The binder covers a surface of the rRNA maturation endonuclease Nob1 from Acidovorax that combines short strands, rich in arginine and glutamate, with neighbouring loops and a proline-rich tail. It is a nanobody, and residues are numbered sequentially along each chain. All structures and effects on binding described here come from computation, and none is an experimental observation.

The target sequence is MDSVSPSPRNCCGICGATSYRKVIARDESGAMRPTNRLRCIGCEREFLEVQSWRQGTPWVPAPPEAGP

The starting nanobody is QVQLQESGGGLVQAGGSLRLSCAASGSSISSLSVGWYRQAPGKQRELVAHSATNGITHYADSVKGRFTISRDNAKNTVYLQMNSLKPEDTAVYYCNANDPYSYYYDSYYWGQGTQVTVSS

Predicted structure:
């Protein structure tokens, strides 16, 4: 049933949760600022955009030695 | 400051098993979202297994059914049980932790890594 079925399409591709939160973090000055990440309320994986959350392709945190 | 120390890596024959440990200090693992990642030479670091604070787990397709992530809160340690190992599992394995409700800008913590080598 197409008209109702896609609630699962608008959900986390990993765990099926239906919501996420914008990740807020303190910058170096201590001010709280939104980041470019979304965190699933279910699996707690983070994503750079809503489509990645739906597809289940999460952001991978950068390792410390991954700098230039 | 959270510190993570991996252990349990080594050389193992294909089909064998290893259990990796990630011992945490500076915070209780009960408040941390914890994941295992791996990186082979010349490849990008990739997720292997992840355990959310609420008990939800996730595995990379390449390891589903073979690897299990678990926690021991009394020892403040997260484990990765690796069974049916294949040469393609050869990599340095890293533990990563994050407090998902922390507002610190650098709230992701990495261990130093442990080498796993699977011979055929």
């Amino acid at each position: 049933m197409d008209s109702v079925s896609p609630s699962p399409r608008n959900c986390c591709g990993i765990c099926g949760a239906t919501s996420y939160r914008k990740v807020i973090a303190r910058d170096e000055s201590g001010a709280m600022r939104p980041t470019n990440r979304l965190r699933c309320i279910g699996c707690e994986r983070e994503f750079l955009e809503v489509q990645s959350w739906r597809q289940g392709t999460p952001w991978v945190p950068a390792p410390p030695e991954a700098g230039p | 400051q959270v510190q993570l120390q991996e252990s349990g890596g080594g050389l193992v024959q294909a089909g064998g098993s290893l259990r990796l440990s990630c011992a945490a200090s500076g915070s209780s693992i009960s408040s941390l979202s914890v994941g295992w990642y791996r990186q082979a030479p010349g490849k990008q670091r990739e997720l292997v297994a992840h355990s959310a604070t609420n008990g939800i787990t996730h595995y990379a397709d390449s390891v589903k059914g073979r690897f299990t992530i678990s926690r021991d809160n009394a020892k403040n340690t997260v484990y990765l049980q690796m069974n049916s190992l294949k040469p393609e599992d050869t990599a340095v394995y890293y533990c990563n932790a994050n407090d998902p409700y922390s507002y610190y800008y650098d709230s992701y913590y990495w261990g130093q890594g442990t080498q796993v080598t699977v011979s055929s």

At the outset, the binder's CDR2 lies against target G42, C43 and E44, its CDR3 reaches target R26, R39 and E46, and its framework meets the tail. Each round alters the incumbent, the best design so far, and is judged against it.

The first round places Y104S in CDR3, and predicted binding stays about level. Tyrosine and serine alike only graze target A25 and R26, so the ring appears to contribute little here. The starting design remains the incumbent.

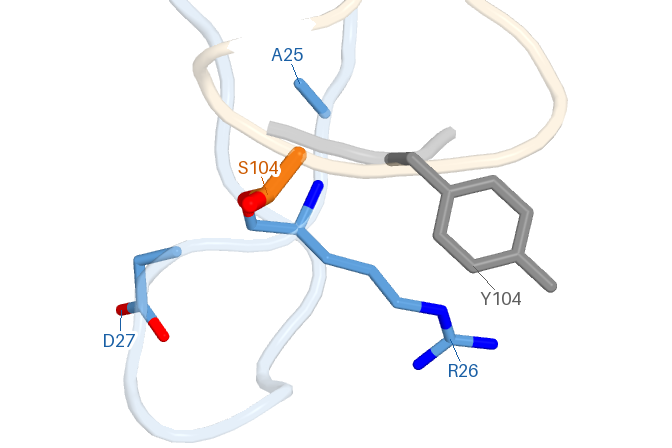
Y104S beside target A25, R26 and D27, with the old side chain gray, the new one orange and target residues blue. Dashes in these pictures mark polar contacts in a single prediction; the text counts only contacts that most of the models share.

Y101K, also in CDR3, seems not to matter for predicted binding. The tyrosine merely brushes target E44, and the lysine finds no lasting partner despite that nearby acid. Binder I56 and Y104 gain packing on target C15 and R26 respectively, without net benefit, and the change is not kept.

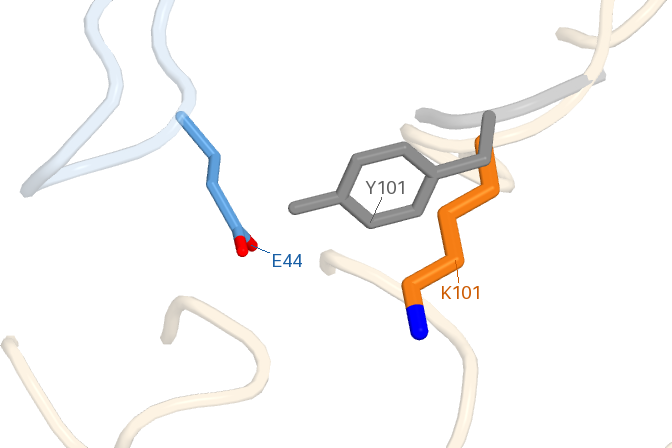
Y101K near target E44.

One would expect the H50Y/A52L/N96K variant to bind far more weakly than the incumbent. In CDR2, H50 rests on target R45 and A52 on target C43 and E44, while N96 in CDR3 only skims target P61. The variant cannot be placed reliably on the target. Crowding by the larger CDR2 side chains is plausible, but the three effects cannot be separated.

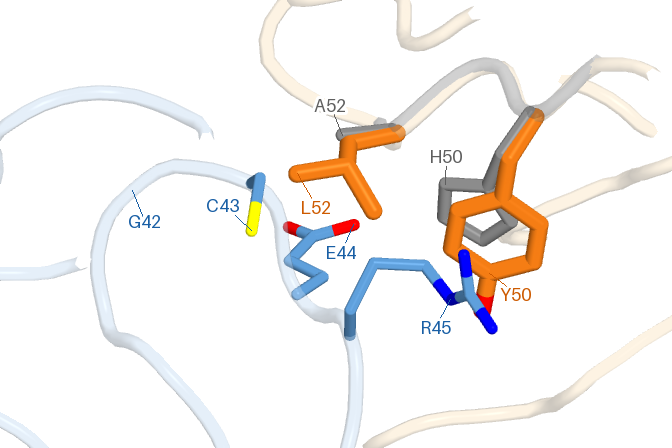
H50Y and A52L near target G42, C43, E44 and R45, with the variant laid onto the earlier design's pose.

A52K alone strongly disfavors binding in the prediction, and no dependable arrangement of the complex emerges. A lysine might seem a natural partner for target E44, but the alanine's methyl group already lies against that residue and C43. There is probably too little room for a long, charged side chain.

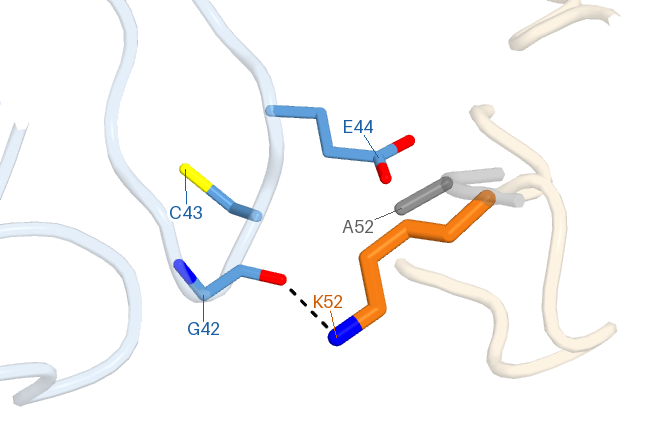
A52K beside target G42, C43 and E44.

Once H58N/P100L/Y105D is in the sequence, predicted affinity is higher. In CDR2, N58 packs on target I14 as the histidine did. In CDR3, L100 keeps the proline's packing on target R39 and E44 but loses its backbone hydrogen bond to R39. D105 leaves the tyrosine's place against target R26, D27 and E28 for a salt bridge and a backbone hydrogen bond with target R37.

Elsewhere, binder N98 gains a hydrogen bond to target E46 and binder Y104 settles on target R26, while some framework packing on target P61 is lost. No single change can be credited, and all three pass into the new incumbent.

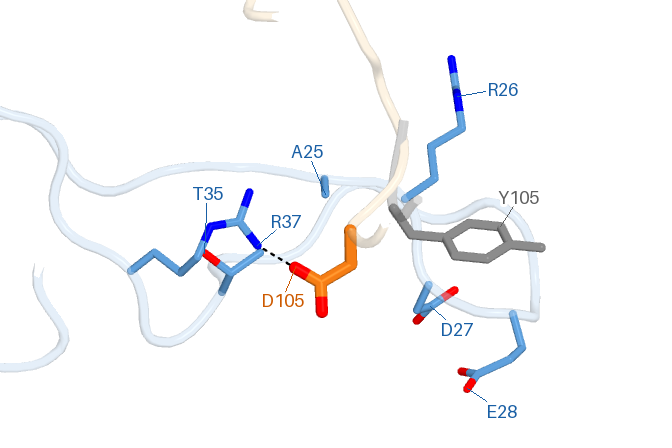
Y105D among target A25, R26, D27, E28, T35 and R37.

Predicted binding by H50Q/T53H/D105S trails far behind that of the incumbent. All three original residues make polar contacts with the target: H50 with the backbone of C43, T53 with E44, and D105 with R37. Serine cannot form the aspartate's salt bridge, but the variant has no trustworthy placement, and the cost of each change is unknown.

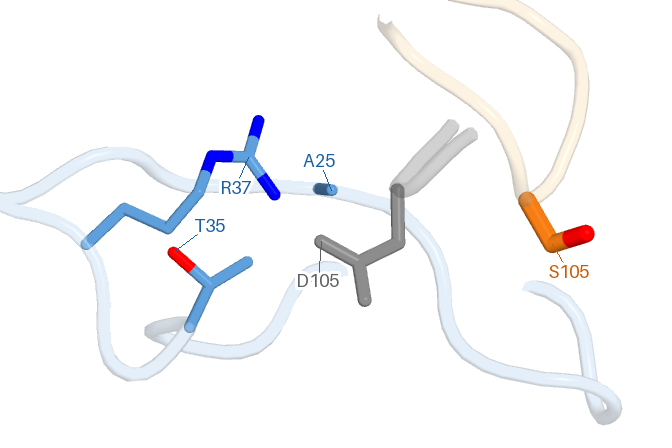
D105S near target A25, T35 and R37, with the variant laid onto the earlier design's pose.

A52K, now on the updated binder, sends predicted binding sharply down. The alanine's packing on target C43 and E44 again gives way to an unresolved complex, which suggests a local constraint that the accepted changes have not relieved.

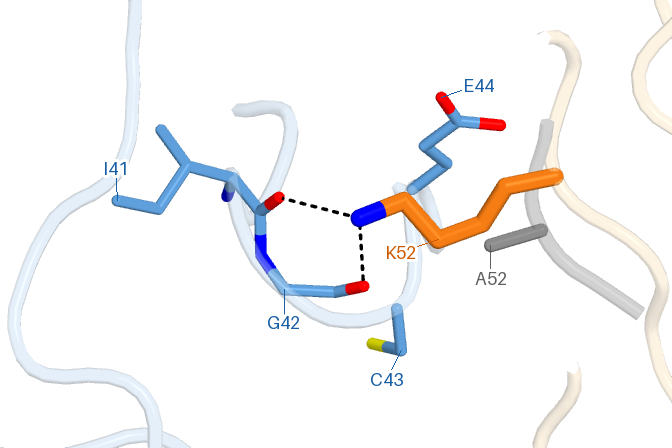
A52K beside target I41, G42, C43 and E44.

A52N seems to hurt predicted binding. The asparagine preserves the packing on target C43 and E44 and hydrogen-bonds to the backbone of target G42, but binder N54 loses its own bond to that backbone. One bond thus replaces another, and the added bulk is probably unwelcome where lysine also fares poorly. Alanine stays.

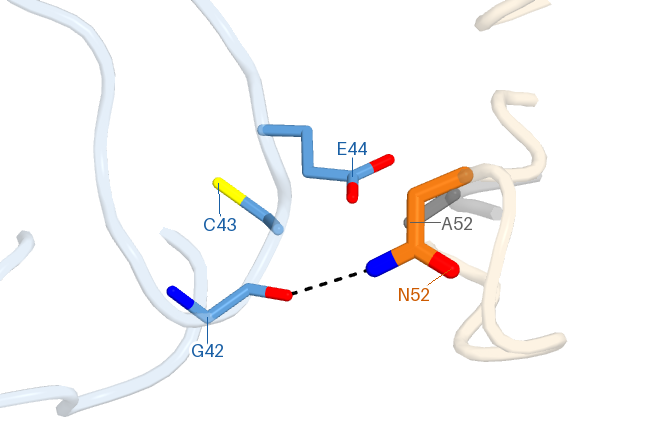
A52N beside target G42, C43 and E44.

One would expect the Y104R variant to bind more tightly, and it becomes the incumbent. The tyrosine by now packs on target R26, whereas the arginine makes only glancing contact with target A25 and R37. These contacts do not explain the gain.

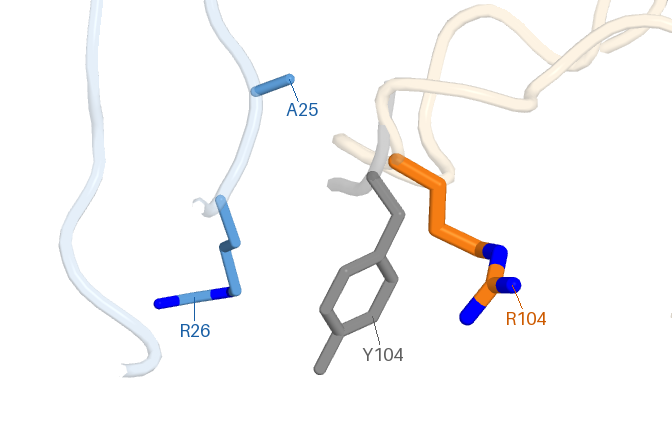
Y104R near target A25 and R26.

Y108I in CDR3 weighs heavily against predicted binding. The tyrosine hydrogen-bonds to target E46 and packs on E46, W59, V60 and P61, bridging a strand and the tail. Isoleucine retains only the packing on W59 and P61, and binder D105 loses its backbone bond to target R37. The site appears to need the ring's reach and its hydroxyl, so tyrosine is retained.

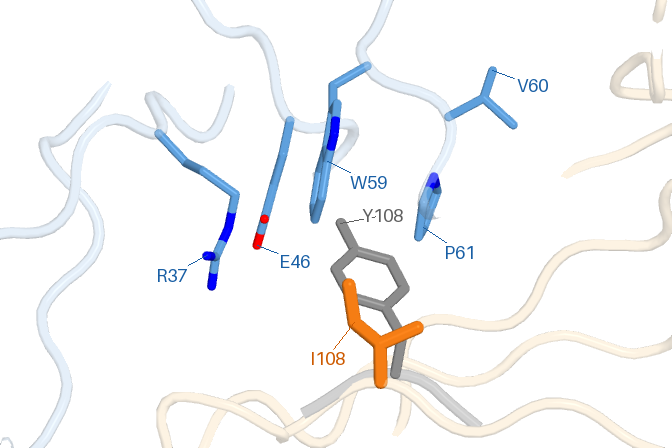
Y108I among target R37, E46, W59, V60 and P61.

With D105Y in the sequence, restoring the starting residue, predicted affinity rises. The salt bridge to target R37 disappears, but the backbone hydrogen bond to it survives, and the ring packs on target A25, R26 and T35. Broad packing apparently outweighs the ion pair, which must compete with water. The reversion is carried forward, showing that one part of a beneficial combination can still be improved upon.

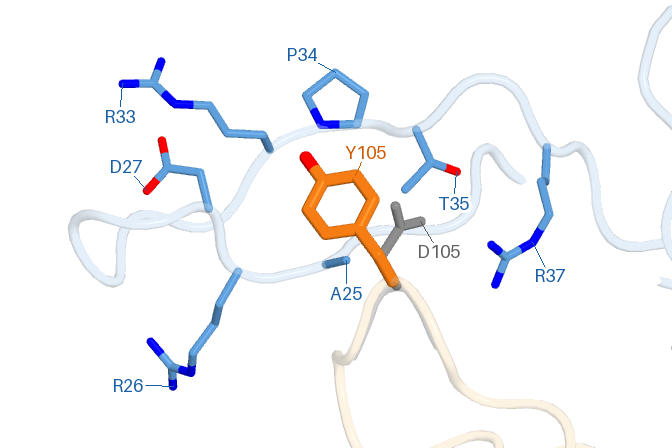
D105Y among target A25, R26, D27, R33, P34, T35 and R37.

Predicted binding by T53K/N98K/Y108E falls far short of the incumbent's, and the complex has no credible geometry. Binder T53 hydrogen-bonds to target E44, while N98 and Y108 both bond to target E46. Lysines could in principle pair with these acids, but E108 removes the ring and may bring a like charge close to E46. The loss belongs to the set as a whole.

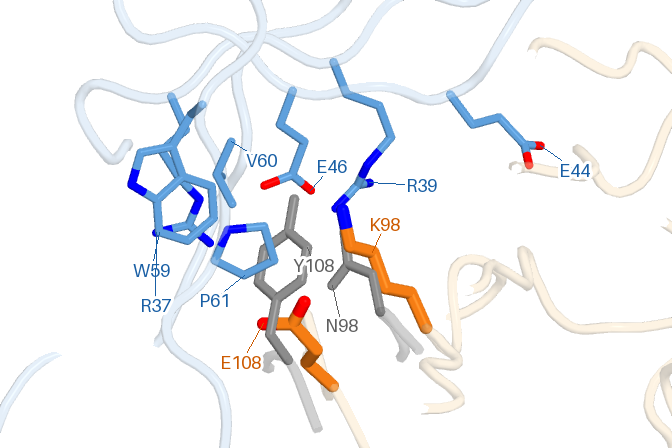
Y108E and N98K near target R37, R39, E44, E46, W59, V60 and P61.

Returning histidine to CDR2 with N58H leaves predicted binding flat. Either residue packs on target I14, which suggests that this position contributed little to the earlier gain from H58N/P100L/Y105D. The incumbent keeps its asparagine.

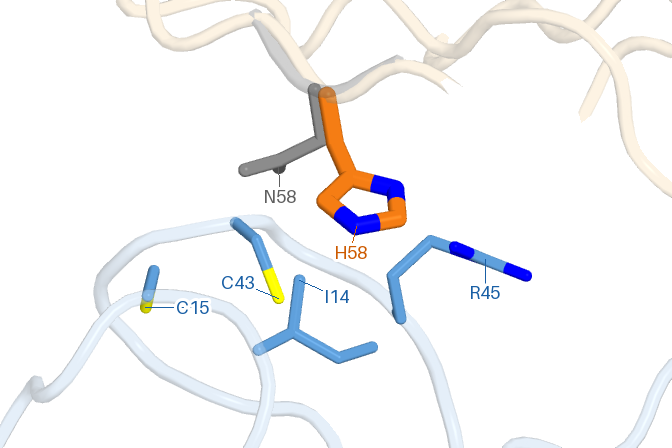
N58H near target I14, C15, C43 and R45.

T53H, taken alone, seems to hurt binding in the model. Histidine reproduces the threonine's packing and hydrogen bonds with target E44, but binder L100 loses its packing on that glutamate. The larger ring may disturb how CDR2 and CDR3 share this residue, and threonine remains.

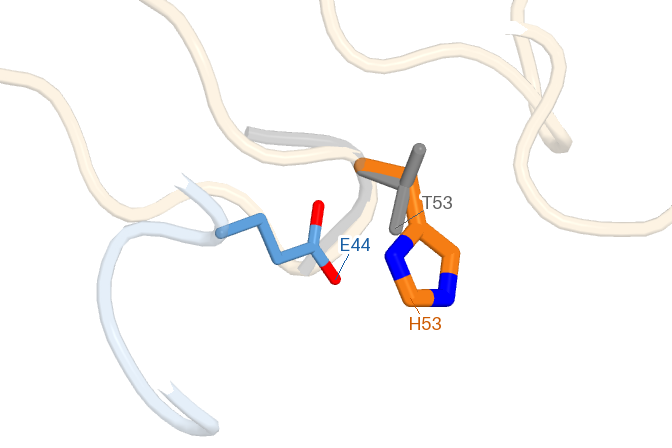
T53H beside target E44.

One would expect the S107K variant to bind more weakly. This CDR3 serine hydrogen-bonds to target R37, whereas the lysine forms a salt bridge with target E46 and comes close to the like charge of target R39. Binder Y105 and W110 lose their hydrogen bonds to target R37 and P61 respectively. Repulsion and rearrangement appear to outweigh the new contacts, which include a bond from binder Y108 to target R37.

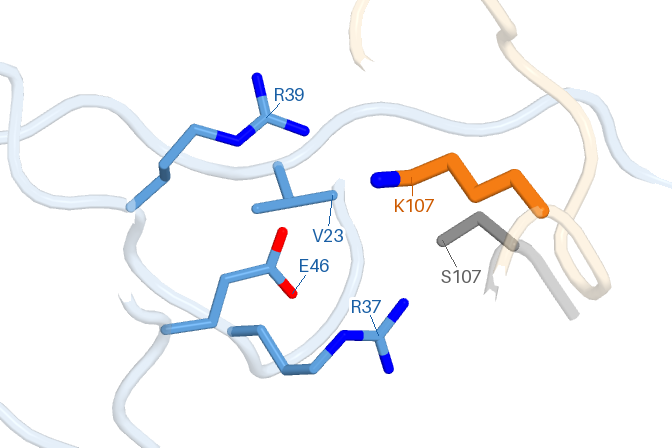
S107K among target V23, R37, R39 and E46.

N96I in CDR3 disfavors predicted binding. The asparagine only grazes target V60, the isoleucine makes no persistent contact, and binder Y108 loses its packing on V60. The asparagine may act indirectly by supporting the loop's shape, and it is retained.

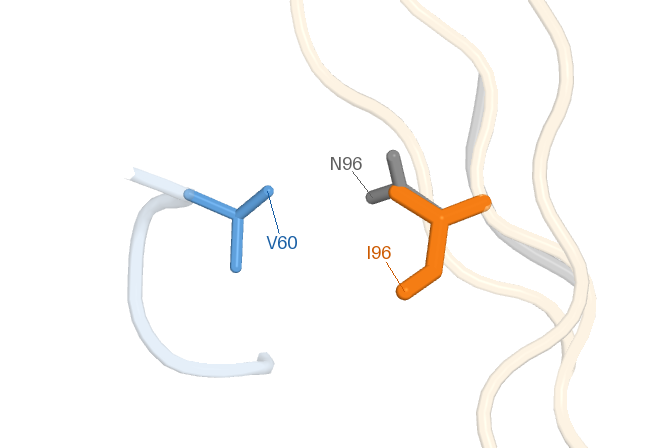
N96I near target V60.

Once S107I is in the sequence, predicted affinity is much lower. Isoleucine cannot replace the serine's hydrogen bond to target R37 and finds no stable partner. As with lysine, binder Y105 and W110 lose their hydrogen bonds and Y108 leaves target V60. A small polar residue here seems to keep the surrounding contacts in place.

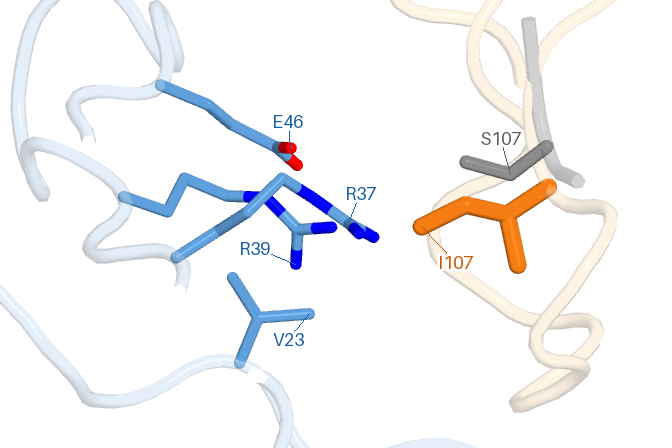
S107I among target V23, R37, R39 and E46.

The best design overall therefore carries H58N/P100L/Y104R, with tyrosine restored at position 105. It is predicted to bind far better than the starting nanobody, through a confidently modelled interface.

Its sequence is QVQLQESGGGLVQAGGSLRLSCAASGSSISSLSVGWYRQAPGKQRELVAHSATNGITNYADSVKGRFTISRDNAKNTVYLQMNSLKPEDTAVYYCNANDLYSYRYDSYYWGQGTQVTVSS

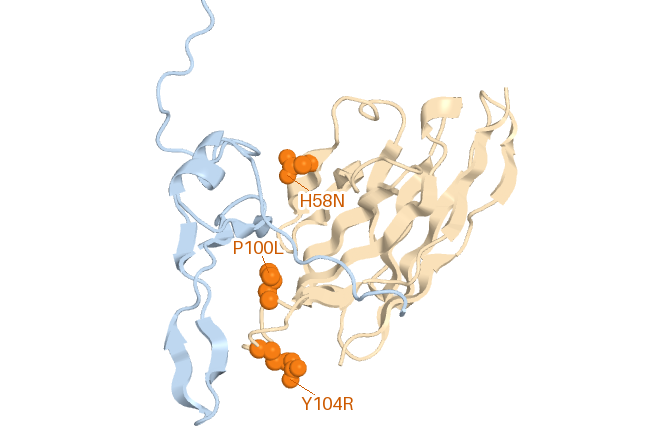
The final complex, with the target pale blue, the binder pale orange and side chains that differ from the start as orange spheres.

The predictions favor a binder that keeps compact residues against target C43 and E44, with alanine at position 52 and threonine at 53. In CDR3 they favor tyrosine at 108, joining target E46 to the tail, and tyrosine at 105, lying across target A25, R26 and T35. Serine at 107 supplies a hydrogen bond to target R37, and asparagine is preferred to isoleucine at 96. Binder N98, L100, Y103 and framework W110 add contacts, although their individual worth is untested. Arginine is favored at 104 for reasons that remain unclear, while 58 and 101 tolerate the alternatives tried.

The predictions argue against added bulk at 52, 53 and 107 and against replacing the tyrosine at 108. They also discourage adding a charge simply because an opposite one lies nearby, since on this surface close fit and intact hydrogen bonds appear to matter more than a salt bridge.